Designing a nanobody against ENPP4

How does a binder grip a surface where aromatic and aliphatic side chains lie among charged ones? On this site of human ENPP4, covering hydrophobic groups also takes water from their polar neighbours, which then need new partners.

Target sequence: LPPKLLLVSFDGFRADYLKNYEFPHLQNFIKEGVLVEHVKNVFITKTFPNHYSIVTGLYEESHGIVANSMYDAVTKKHFSDSNDKDPFWWNEAVPIWVTNQLQENRSSAAAMWPGTDVPIHDTISSYFMNYNSSVSFEERLNNITMWLNNSNPPVTFATLYWEEPDASGHKYGPEDKENMSRVLKKIDDLIGDLVQRLKMLGLWENLNVIITSDHGMTQCSQDRLINLDSCIDHSYYTLIDLSPVAAILPKINRTEVYNKLKNCSPHMNVYLKEDIPNRFYYQHNDRIQPIILVADEGWTIVLNESSQKLGDHGYDNSLPSMHPFLAAHGPAFHKGYKHSTINIVDIYPMMCHILGLKPHPNNGTFGHTKCLLVDQWCI

Starting nanobody: EVQLVESGGGVVQPGRSLRLSCAASGFTFSRYAMHWVRQAPGKGLEWIGNIYHSGSTYYNPSLKSLVTISRDDSTNTLYLQMNSLRAEDTAIYYCARDYWGEARTSFMDVWGKGTLVTVSS

Computed backbone of the complex, before any changes:
């Protein structure tokens, strides 16, 4: 009798794509469900941090996945897309699929969501896929629907991740209407396939489905480069992450490195760790480096070379271009309701409520999402 | 202009060893993590491993006992040592430069053209 939830992410799906492109299938999904027009994500506005924030309800400093590239000087451990499987990185928080998996007579399933192929607190979903970008959306969907329909104990929480439109957003930039229209049409077709598959398998009426994303995308340009090598000799620091939030580990006195960087560009803010704005909630973790550089929207920090990206993300989380959306459908959700804004950390306590799980301590506010749910009084 | 050029491929008997090289130019090689990737006939790309600026290496678990990645920053050269080669190791081997901070889009921004290794009994 426990309710079931499928959480789907299309990476890099900027909120205003919904207004600027046509999505007949997603629009039908929204019409019979709910829409949150803007989700304010966490800083930095990168993939691994925001996907983990969705499933933990925590700011990055609290869950420990503080960037897509991290380095621990004590253990000499590196974290990146190609090296993301050490539980060391993930164990500072408990994601919802672990909490769900540990419930009596329940299991979790995952198709490629960041962190789901890692045993976290010695727990991994009963059904999961090792990350492989070559696996088609259809195969990911086939596995998820098979697991939702045929598992004992039943799968009650499932995740599904897809790399677009992020990959194309980097390649073309969000302002390339022709290429982005083609990409976004393909994504809408995938959403149509998802809904059709769930209907054909008899899952649609009793499954709650959330479709969301981790961040948006902004346009970059060769006219908006910040050449870090023109400001500081590379021998004075170790570079942990580059753009648009550079993570700087000084090799010499930190204040000396800061002073060399502080006037490098009017389009970049330079912060000592203790001076990072409080609104970012991005300070209290040893994985955050002693100095960070934050480029203005659309600016790219480079190492004395041109940039190959036409679009990027990672910028200030107050920027509308960094915000994704959230749409949801199912027995827990109202039909035809539109909401303007939630925080990305609010998704976790909402999901815990839907699944009847006790949330771990987190940064989300259940009250922010109450109006989406049929069992809650909104006013 | 950023370039990567692989060499050292060829025909080799099963059980033998082979070392591939990747010559880098046009960028400050010592600052970047570097990858080796292969593609067997009719198969998708298979990540072999990487090496960071620190010298730390990480490997595909299925290949870990068979390969060693090293780098020589003084000659801007990346190496792949392969031991106890088998027929299934026949593939085109590519080196690639990692580009900071990307996830899930496999943002290796510069690739070599590859070098063919054929393991033939």
């Amino acid at each position: 009798l426990p309710p079931k939830l499928l959480l789907v992410s299309f990476d890099g799906f900027r909120a205003d794509y919904l207004k600027n492109y046509e999505f007949p299938h997603l629009q039908n999904f929204i019409k019979e469900g709910v829409l949150v027009e803007h989700v304010k994500n966490v800083f930095i506005t990168k993939t691994f941090p925001n996907h983990y924030s969705i499933v933990t309800g925590l700011y990055e400093e609290s869950h420990g996945i503080v960037a897509n590239s991290m380095y621990d000087a004590v253990t000499k451990k590196h974290f990146s897309d190609s090296n993301d499987k050490d539980p060391f990185w993930w164990n500072e928080a408990v994601p919802i699929w672990v909490t769900n998996q540990l419930q009596e007579n329940r299991s979790s399933a995952a198709a490629m969501w960041p962190g789901t192929d890692v045993p976290i607190h010695d727990t991994i979903s009963s059904y999961f896929m090792n990350y492989n970008s070559s696996v088609s959306f259809e195969e990911r969907l086939n596995n998820i629907t098979m697991w939702l329909n045929n598992s004992n104990p039943p799968v009650t929480f499932a995740t599904l991740y897809w790399e677009e439109p992020d990959a194309s957003g980097h390649k073309y930039g969000p302002e390339d209407k022709e290429n982005m229209s083609r990409v976004l049409k393909k994504i809408d077709d995938l959403i149509g396939d998802l809904v059709q598959r769930l209907k054909m398998l008899g899952l649609w009426e009793n499954l709650n489905v959330i479709i969301t994303s981790d961040h948006g995308m902004t346009q970059c340009s060769q006219d908006r480069l910040i050449n870090l090598d023109s400001c500081i000799d590379h021998s004075y620091y170790t570079l942990i992450d580059l753009s648009p939030v550079a993570a700087i580990l000084p090799k010499i006195n930190r204040t000396e490195v800061y002073n060399k960087l502080k006037n490098c560009s009017p389009h970049m803010n330079v912060y000592l760790k203790e001076d990072i704005p409080n609104r970012f909630y991005y300070q209290h973790n040893d994985r955050i480096q002693p100095i960070i550089l934050v480029a203005d929207e659309g600016w790219t920090i480079v190492l004395n070379e041109s940039s190959q990206k036409l679009g990027d993300h990672g910028y200030d989380n107050s920027l509308p271009s960094m915000h994704p959306f959230l749409a949801a459908h199912g027995p827990a959700f109202h039909k035809g309701y539109k909401h303007s804004t939630i925080n990305i950390v609010d998704i976790y306590p909402m999901m815990c409520h839907i699944l009847g799980l006790k949330p771990h301590p987190n940064n989300g506010t259940f009250g922010h999402t109450k109006c989406l749910l049929v069992d809650q009084w909104c006013i | 202009e950023v370039q990567l050029v692989e060499s050292g491929g060829g025909v080799v008997q099963p059980g033998r060893s082979l070392r591939l090289s990747c010559a880098a130019s046009g960028f400050t090689f010592s600052r970047y993590a570097m990858h080796w990737v292969r593609q067997a006939p009719g198969k998708g790309l298979e990540w072999i491993g990487n090496i960071y600026h620190s010298g730390s290496t990480y490997y595909n678990p299925s290949l870990k006992s068979l390969v060693t990645i090293s780098r020589d920053d003084s000659t801007n050269t990346l190496y792949l040592q392969m031991n106890s080669l088998r027929a299934e190791d026949t593939a085109i081997y590519y080196c690639a430069r990692d580009y900071w901070g990307e996830a899930r889009t496999s943002f290796m921004d510069v690739w070599g053209k590859g070098t063919l290794v054929t393991v033939s009994s």

All structures and outcomes here are computed, with a model's assessment of the interface standing in for an assay. Numbering runs sequentially along each chain, without an antibody scheme.

Initially, the binder's CDR1 pairs Arg31 with target Asp229, and its CDR2 lies against target His78. CDR3 reaches target Glu305 through Arg97, Leu239 and Leu242 through Trp100, and an aromatic, acidic patch through Arg104. Each variant mutates the baseline, meaning the best nanobody so far.

What happens if we change tyrosine 52 to histidine in CDR2, with methionine 108 to phenylalanine and valine 110 to tyrosine in CDR3?

Prediction: The modelled interface holds level, and the baseline stays. His52 still rests against target His78 but lacks the hydrogen bond to Ser80, while Tyr110 bonds to target Ser306 and Gln308. Gains and losses may cancel.

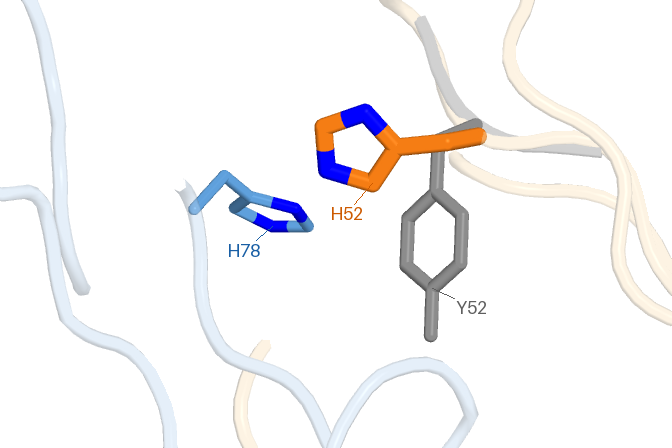
Tyrosine 52 to histidine beside target His78, with the old side chain overlaid in gray on the new pose, the new one orange and the target blue. These views use one predicted model apiece and draw its polar contacts as dashes; the description keeps to bonds found in a majority of the models.

Suppose methionine 108 to phenylalanine and valine 110 to tyrosine come instead with arginine 97 to lysine, also in CDR3?

Prediction: This variant underperforms in silico and is dropped. Lys97 loses the salt bridge to target Glu305, although Tyr110 bonds to target Gln308. Since the other two mutations are tolerated in the previous variant, lysine's shorter reach is the likely cause.

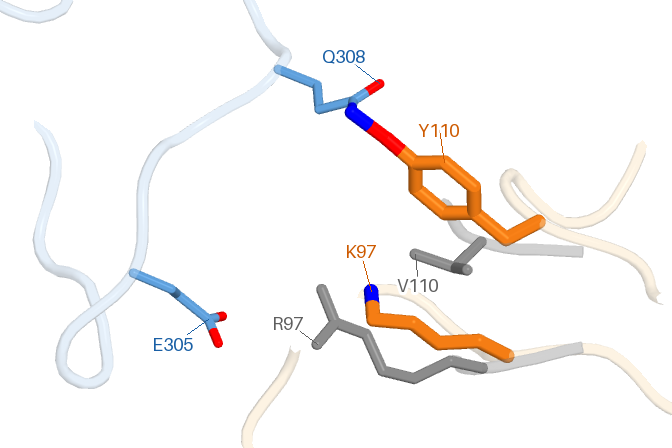
Valine 110 to tyrosine and arginine 97 to lysine, with target Glu305 and Gln308.

How about tyrosine 52 to threonine in CDR2 and tryptophan 100 to tyrosine in CDR3?

Prediction: Predicted affinity decreases, so neither is kept. Thr52 gives up target His78 and Ser80, whereas Tyr100 still lies against target Leu239 and Leu242 and adds Asp241. Both side chains shrink, and either could account for the loss.

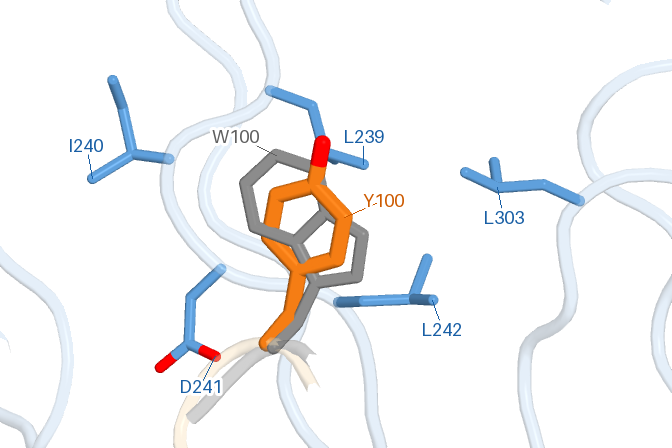
Tryptophan 100 to tyrosine among target Leu239, Asp241 and Leu242.

What if histidine 53 to serine, in CDR2, accompanies methionine 108 to phenylalanine and valine 110 to tyrosine?

Prediction: A slight predicted gain makes this the baseline. Ser53 loses histidine's contact with target Thr238, Phe108 has no stable partner, and Tyr110 only grazes the target. The backbone of binder Asp109 gains a bond to target Gln308, but other bonds vanish, leaving no clear explanation.

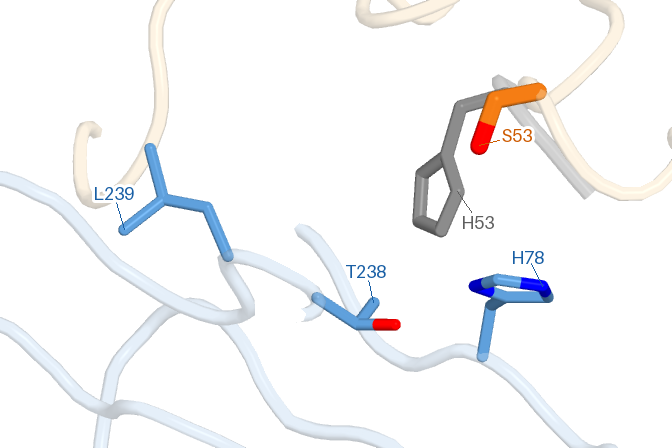
Histidine 53 to serine near target His78, Thr238 and Leu239.

What follows from histidine 35 to tyrosine in CDR1, together with serine 53 to histidine?

Prediction: The modelled interface deteriorates sharply, and both are discarded. Where His35 merely brushes target Ser82, Tyr35 bonds to it and to Ser80, and His53 regains target Thr238. However, CDR3 loses backbone bonds to target Asp241 and Gln308, and its Glu102 nears the like-charged target Asp166. The larger ring may displace that loop.

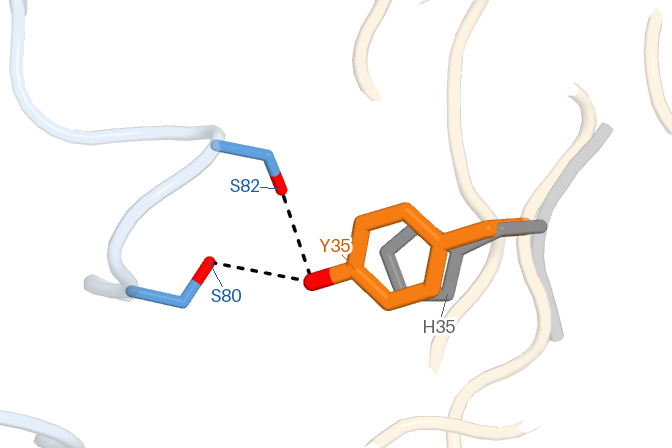
Histidine 35 to tyrosine beside target Ser80 and Ser82.

What comes of mutating all three loops: serine 30 to histidine, serine 53 to histidine, serine 54 to threonine, glycine 55 to aspartate and aspartate 98 to histidine?

Prediction: The combination outperforms in silico and becomes the baseline. Previously unengaged, positions 30 and 53 now meet target His234 and the Leu239 backbone, respectively. Thr54 keeps serine's bond to target His78 and, with an extra methyl, nestles against that residue and Tyr71. Asp55 and His98 make little or no contact. No single mutation can take the credit.

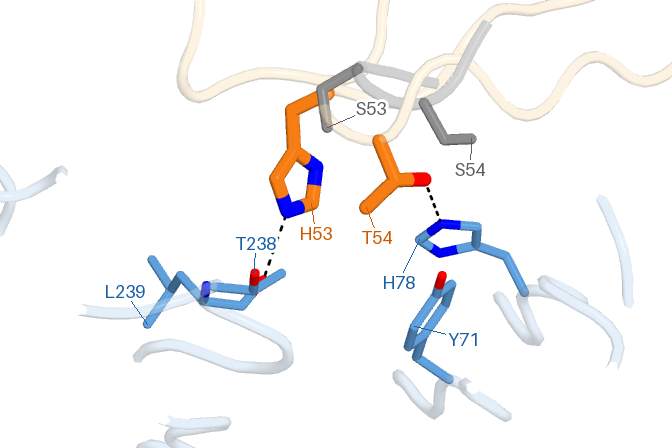
Serine 54 to threonine and serine 53 to histidine, with target Tyr71, His78, Thr238 and Leu239.

How does the site take tyrosine 58 to glutamate in CDR2, plus glycine 101 to aspartate and threonine 105 to tyrosine in CDR3?

Prediction: A large predicted loss rules these out. Glu58 loses tyrosine's hold on target His78. Asp101 trades glycine's backbone bond to target Asn68 for salt bridges with Lys46 and Lys309, but also sits near target Asp241 and Asp312. Repulsion and lost packing may outweigh those bridges and Tyr105's new bond to target Asp166.

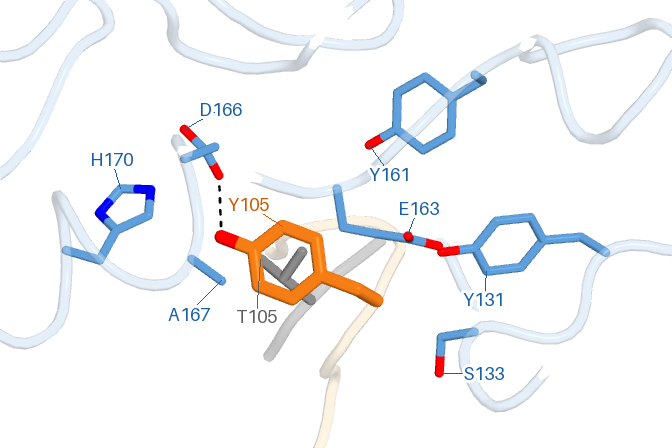
Threonine 105 to tyrosine near target Ser133, Glu163, Asp166 and Ala167.

And histidine 35 to glutamine, asparagine 50 to serine, threonine 54 to serine and alanine 103 to lysine, spread across the loops?

Prediction: Predicted affinity decreases steeply, and the baseline stands. Ala103 fits against target Thr47, Phe48, Asn68 and Asp81; lysine reaches target Asp84 for a salt bridge but leaves Thr47. Ser54 loses threonine's packing, Ser50 bonds to target Asp81 instead of Asn83, and Gln35 hardly engages. Crowding at 103 is plausible, though not isolated.

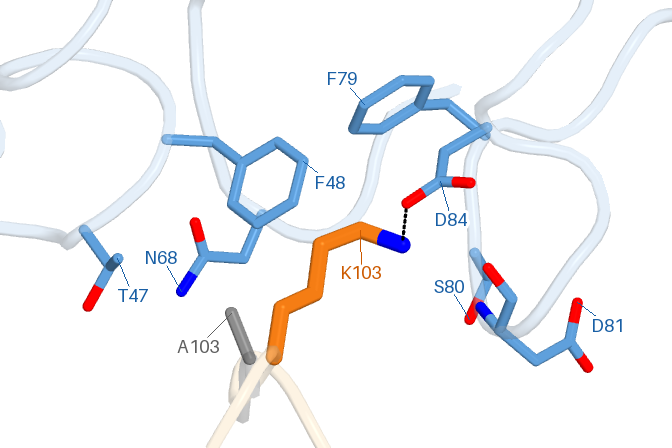
Alanine 103 to lysine among target Thr47, Phe48, Asp81 and Asp84.

Within CDR1, what do threonine 28 to aspartate and histidine 30 to serine do?

Prediction: The variant ties in silico and is set aside. His30's packing against target His234 gives way to glancing contacts from Ser30 and Asp28, suggesting that it contributes little.

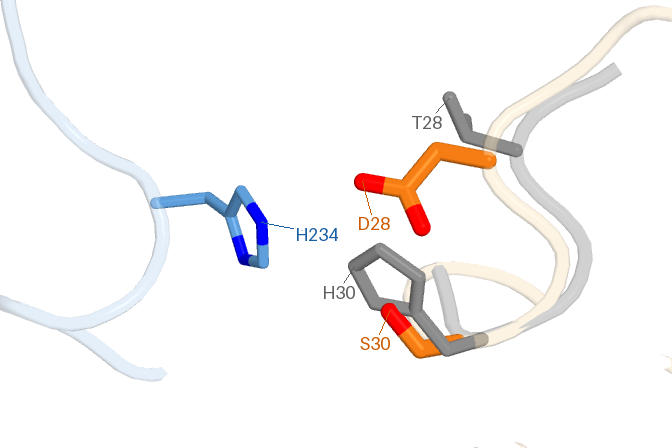
Histidine 30 to serine and threonine 28 to aspartate beside target His234.

What if histidine 30 to serine is paired with histidine 53 to proline?

Prediction: Predicted affinity barely moves, and the baseline remains. The contact with target His234 and the bond to the target Leu239 backbone both disappear, so neither binder histidine seems essential.

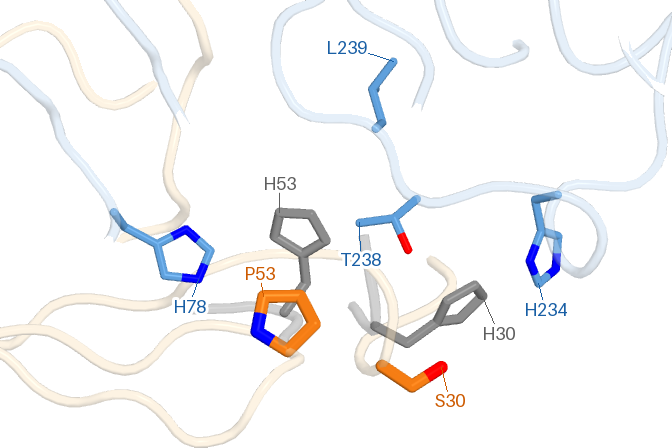
Histidine 53 to proline and histidine 30 to serine, with target His234, Thr238 and Leu239.

Now take histidine 30 to serine and threonine 54 to aspartate, with histidine 98 to glutamate, tyrosine 99 to isoleucine and phenylalanine 107 to alanine in CDR3. Which way does it go?

Prediction: The modelled interface improves slightly, and all are carried forward. Asp54 keeps the bond to target His78 without threonine's packing, Ile99 lets go of target Lys309, and Ala107 still touches target Asp81. Ser30 and Glu98 scarcely participate. Binder Trp100 gains a bond to the target Leu239 backbone and contact with Leu303, so the benefit may be indirect.

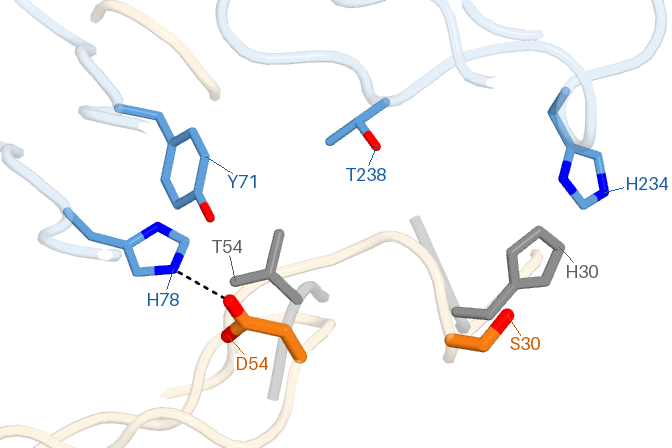
Threonine 54 to aspartate and histidine 30 to serine, with target Tyr71, His78 and His234.

What does serine 56 to glutamate do alone in CDR2?

Prediction: There is no appreciable predicted change, so serine stays. Serine skims target Lys76 and His78; glutamate settles against His78 while binder Tyr58 loses it, apparently exchanging one contact for another.

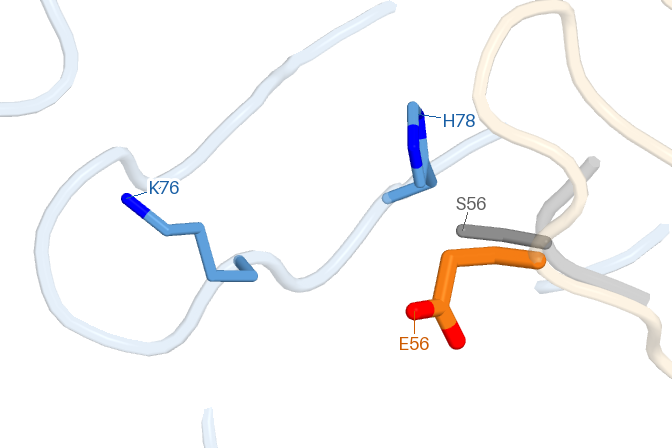
Serine 56 to glutamate beside target Lys76 and His78.

What about adding a hydroxyl in CDR3, through alanine 107 to serine?

Prediction: The two perform alike in silico, and alanine remains. A hydrogen bond to target Asp81 replaces packing there, while binder Gly101 loses its bond to target Asp241, perhaps an even trade.

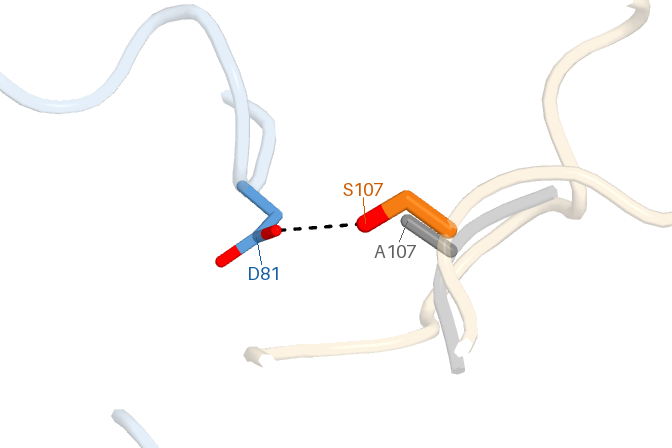
Alanine 107 to serine beside target Asp81.

How does CDR3 respond to glutamate 98 to histidine and alanine 103 to serine?

Prediction: The modelled interface is about as good, and neither is adopted. Position 98 stays marginal to target Ser80. Ser103 loosens alanine's fit against target Thr47 and Phe48, but new contacts from binder Arg104 and Thr105 may compensate.

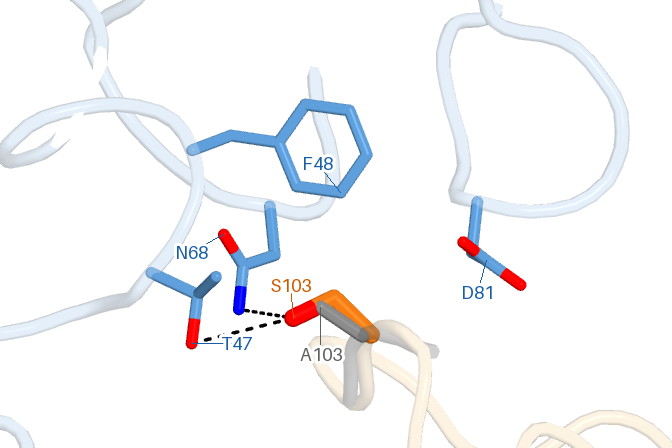
Alanine 103 to serine among target Thr47, Phe48, Asn68 and Asp81.

Suppose alanine 107 to serine comes with isoleucine 99 to valine in the same loop?

Prediction: Predicted affinity increases slightly, giving a new baseline. Ser107 now bonds to target Asp81 while retaining alanine's packing, and neither residue at 99 holds the target. Since serine alone is neutral, the smaller valine may help the loop settle.

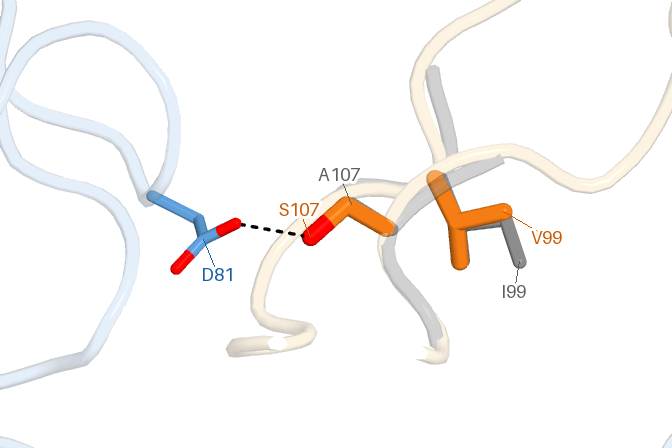
Alanine 107 to serine and isoleucine 99 to valine, with target Asp81.

What would a ring do there, with serine 107 to histidine?

Prediction: The result is a computed draw, and serine is retained. His107 stays against target Asp81 but hydrogen bonds to Ser82 instead. Binder Arg104 loses its salt bridge to target Asp84, possibly offsetting the added contact.

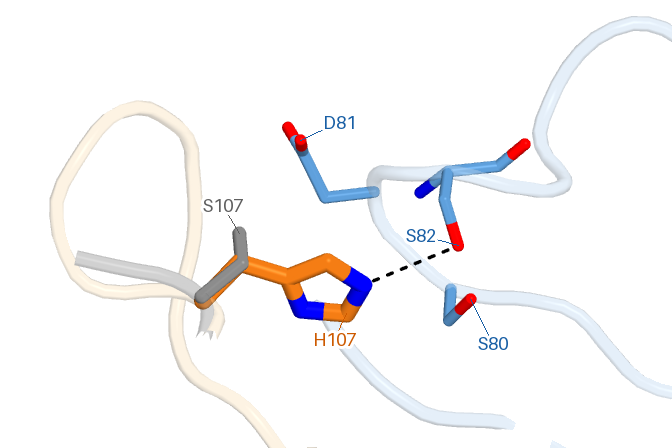
Serine 107 to histidine near target Ser80, Asp81 and Ser82.

What happens with serine 56 to aspartate in CDR2 and arginine 104 to tyrosine in CDR3?

Prediction: The pair underperforms in silico and is not kept. Asp56 moves onto target His78. Tyr104 preserves arginine's packing with target Phe48, Tyr131 and Tyr161 but cannot form its salt bridges to Asp81 and Asp84. As an acid at 56 is tolerated in an earlier variant, the missing positive charge is the likelier cause.

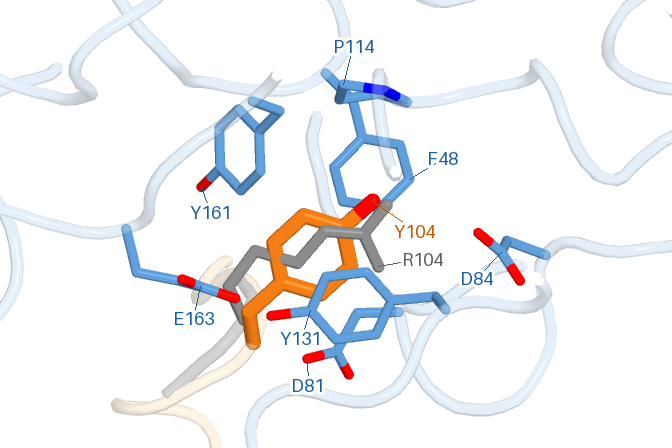
Arginine 104 to tyrosine among target Phe48, Asp81, Asp84, Tyr131 and Tyr161.

The best design overall is thus the baseline containing Val99 and Ser107, which also differs from the start by Asp54, Asp55, Glu98, Phe108 and Tyr110. Its predicted gain over the start is large, and its interface is modelled with confidence.

Final nanobody: EVQLVESGGGVVQPGRSLRLSCAASGFTFSRYAMHWVRQAPGKGLEWIGNIYHDDSTYYNPSLKSLVTISRDDSTNTLYLQMNSLRAEDTAIYYCAREVWGEARTSSFDYWGKGTLVTVSS

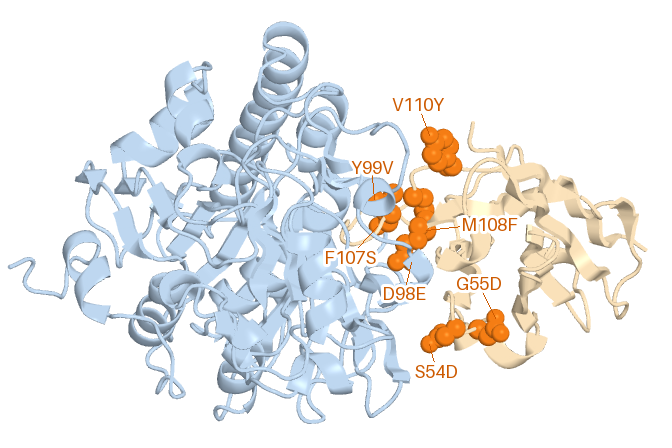
The final complex, with the target pale blue, the binder pale orange and side chains that differ from the start as orange spheres.

So what does this target want? The predictions favor arginine at binder position 97, reaching target Glu305, and at 104, where its flat, charged tip suits both aromatic and acidic neighbours. They favor tryptophan at 100 along target Leu239 to Leu242, small residues at 101 and 103, and rings at 52 and 58 around target His78, with a hydrogen-bonding side chain at 54. Serine at 107 suits target Asp81 when paired with valine at 99. Binder Arg31 retains its salt bridge to target Asp229, though no variant tests it.

Binder positions 30, 53 and 56 appear permissive. The predictions argue against replacing the CDR3 arginines, shrinking 52 and 100 together, or introducing tyrosine at 35, aspartate at 101 or lysine at 103, although each warning comes from combined mutations. New hydrogen bonds and salt bridges appear even in the largest predicted losses, so weigh each against the contacts it displaces.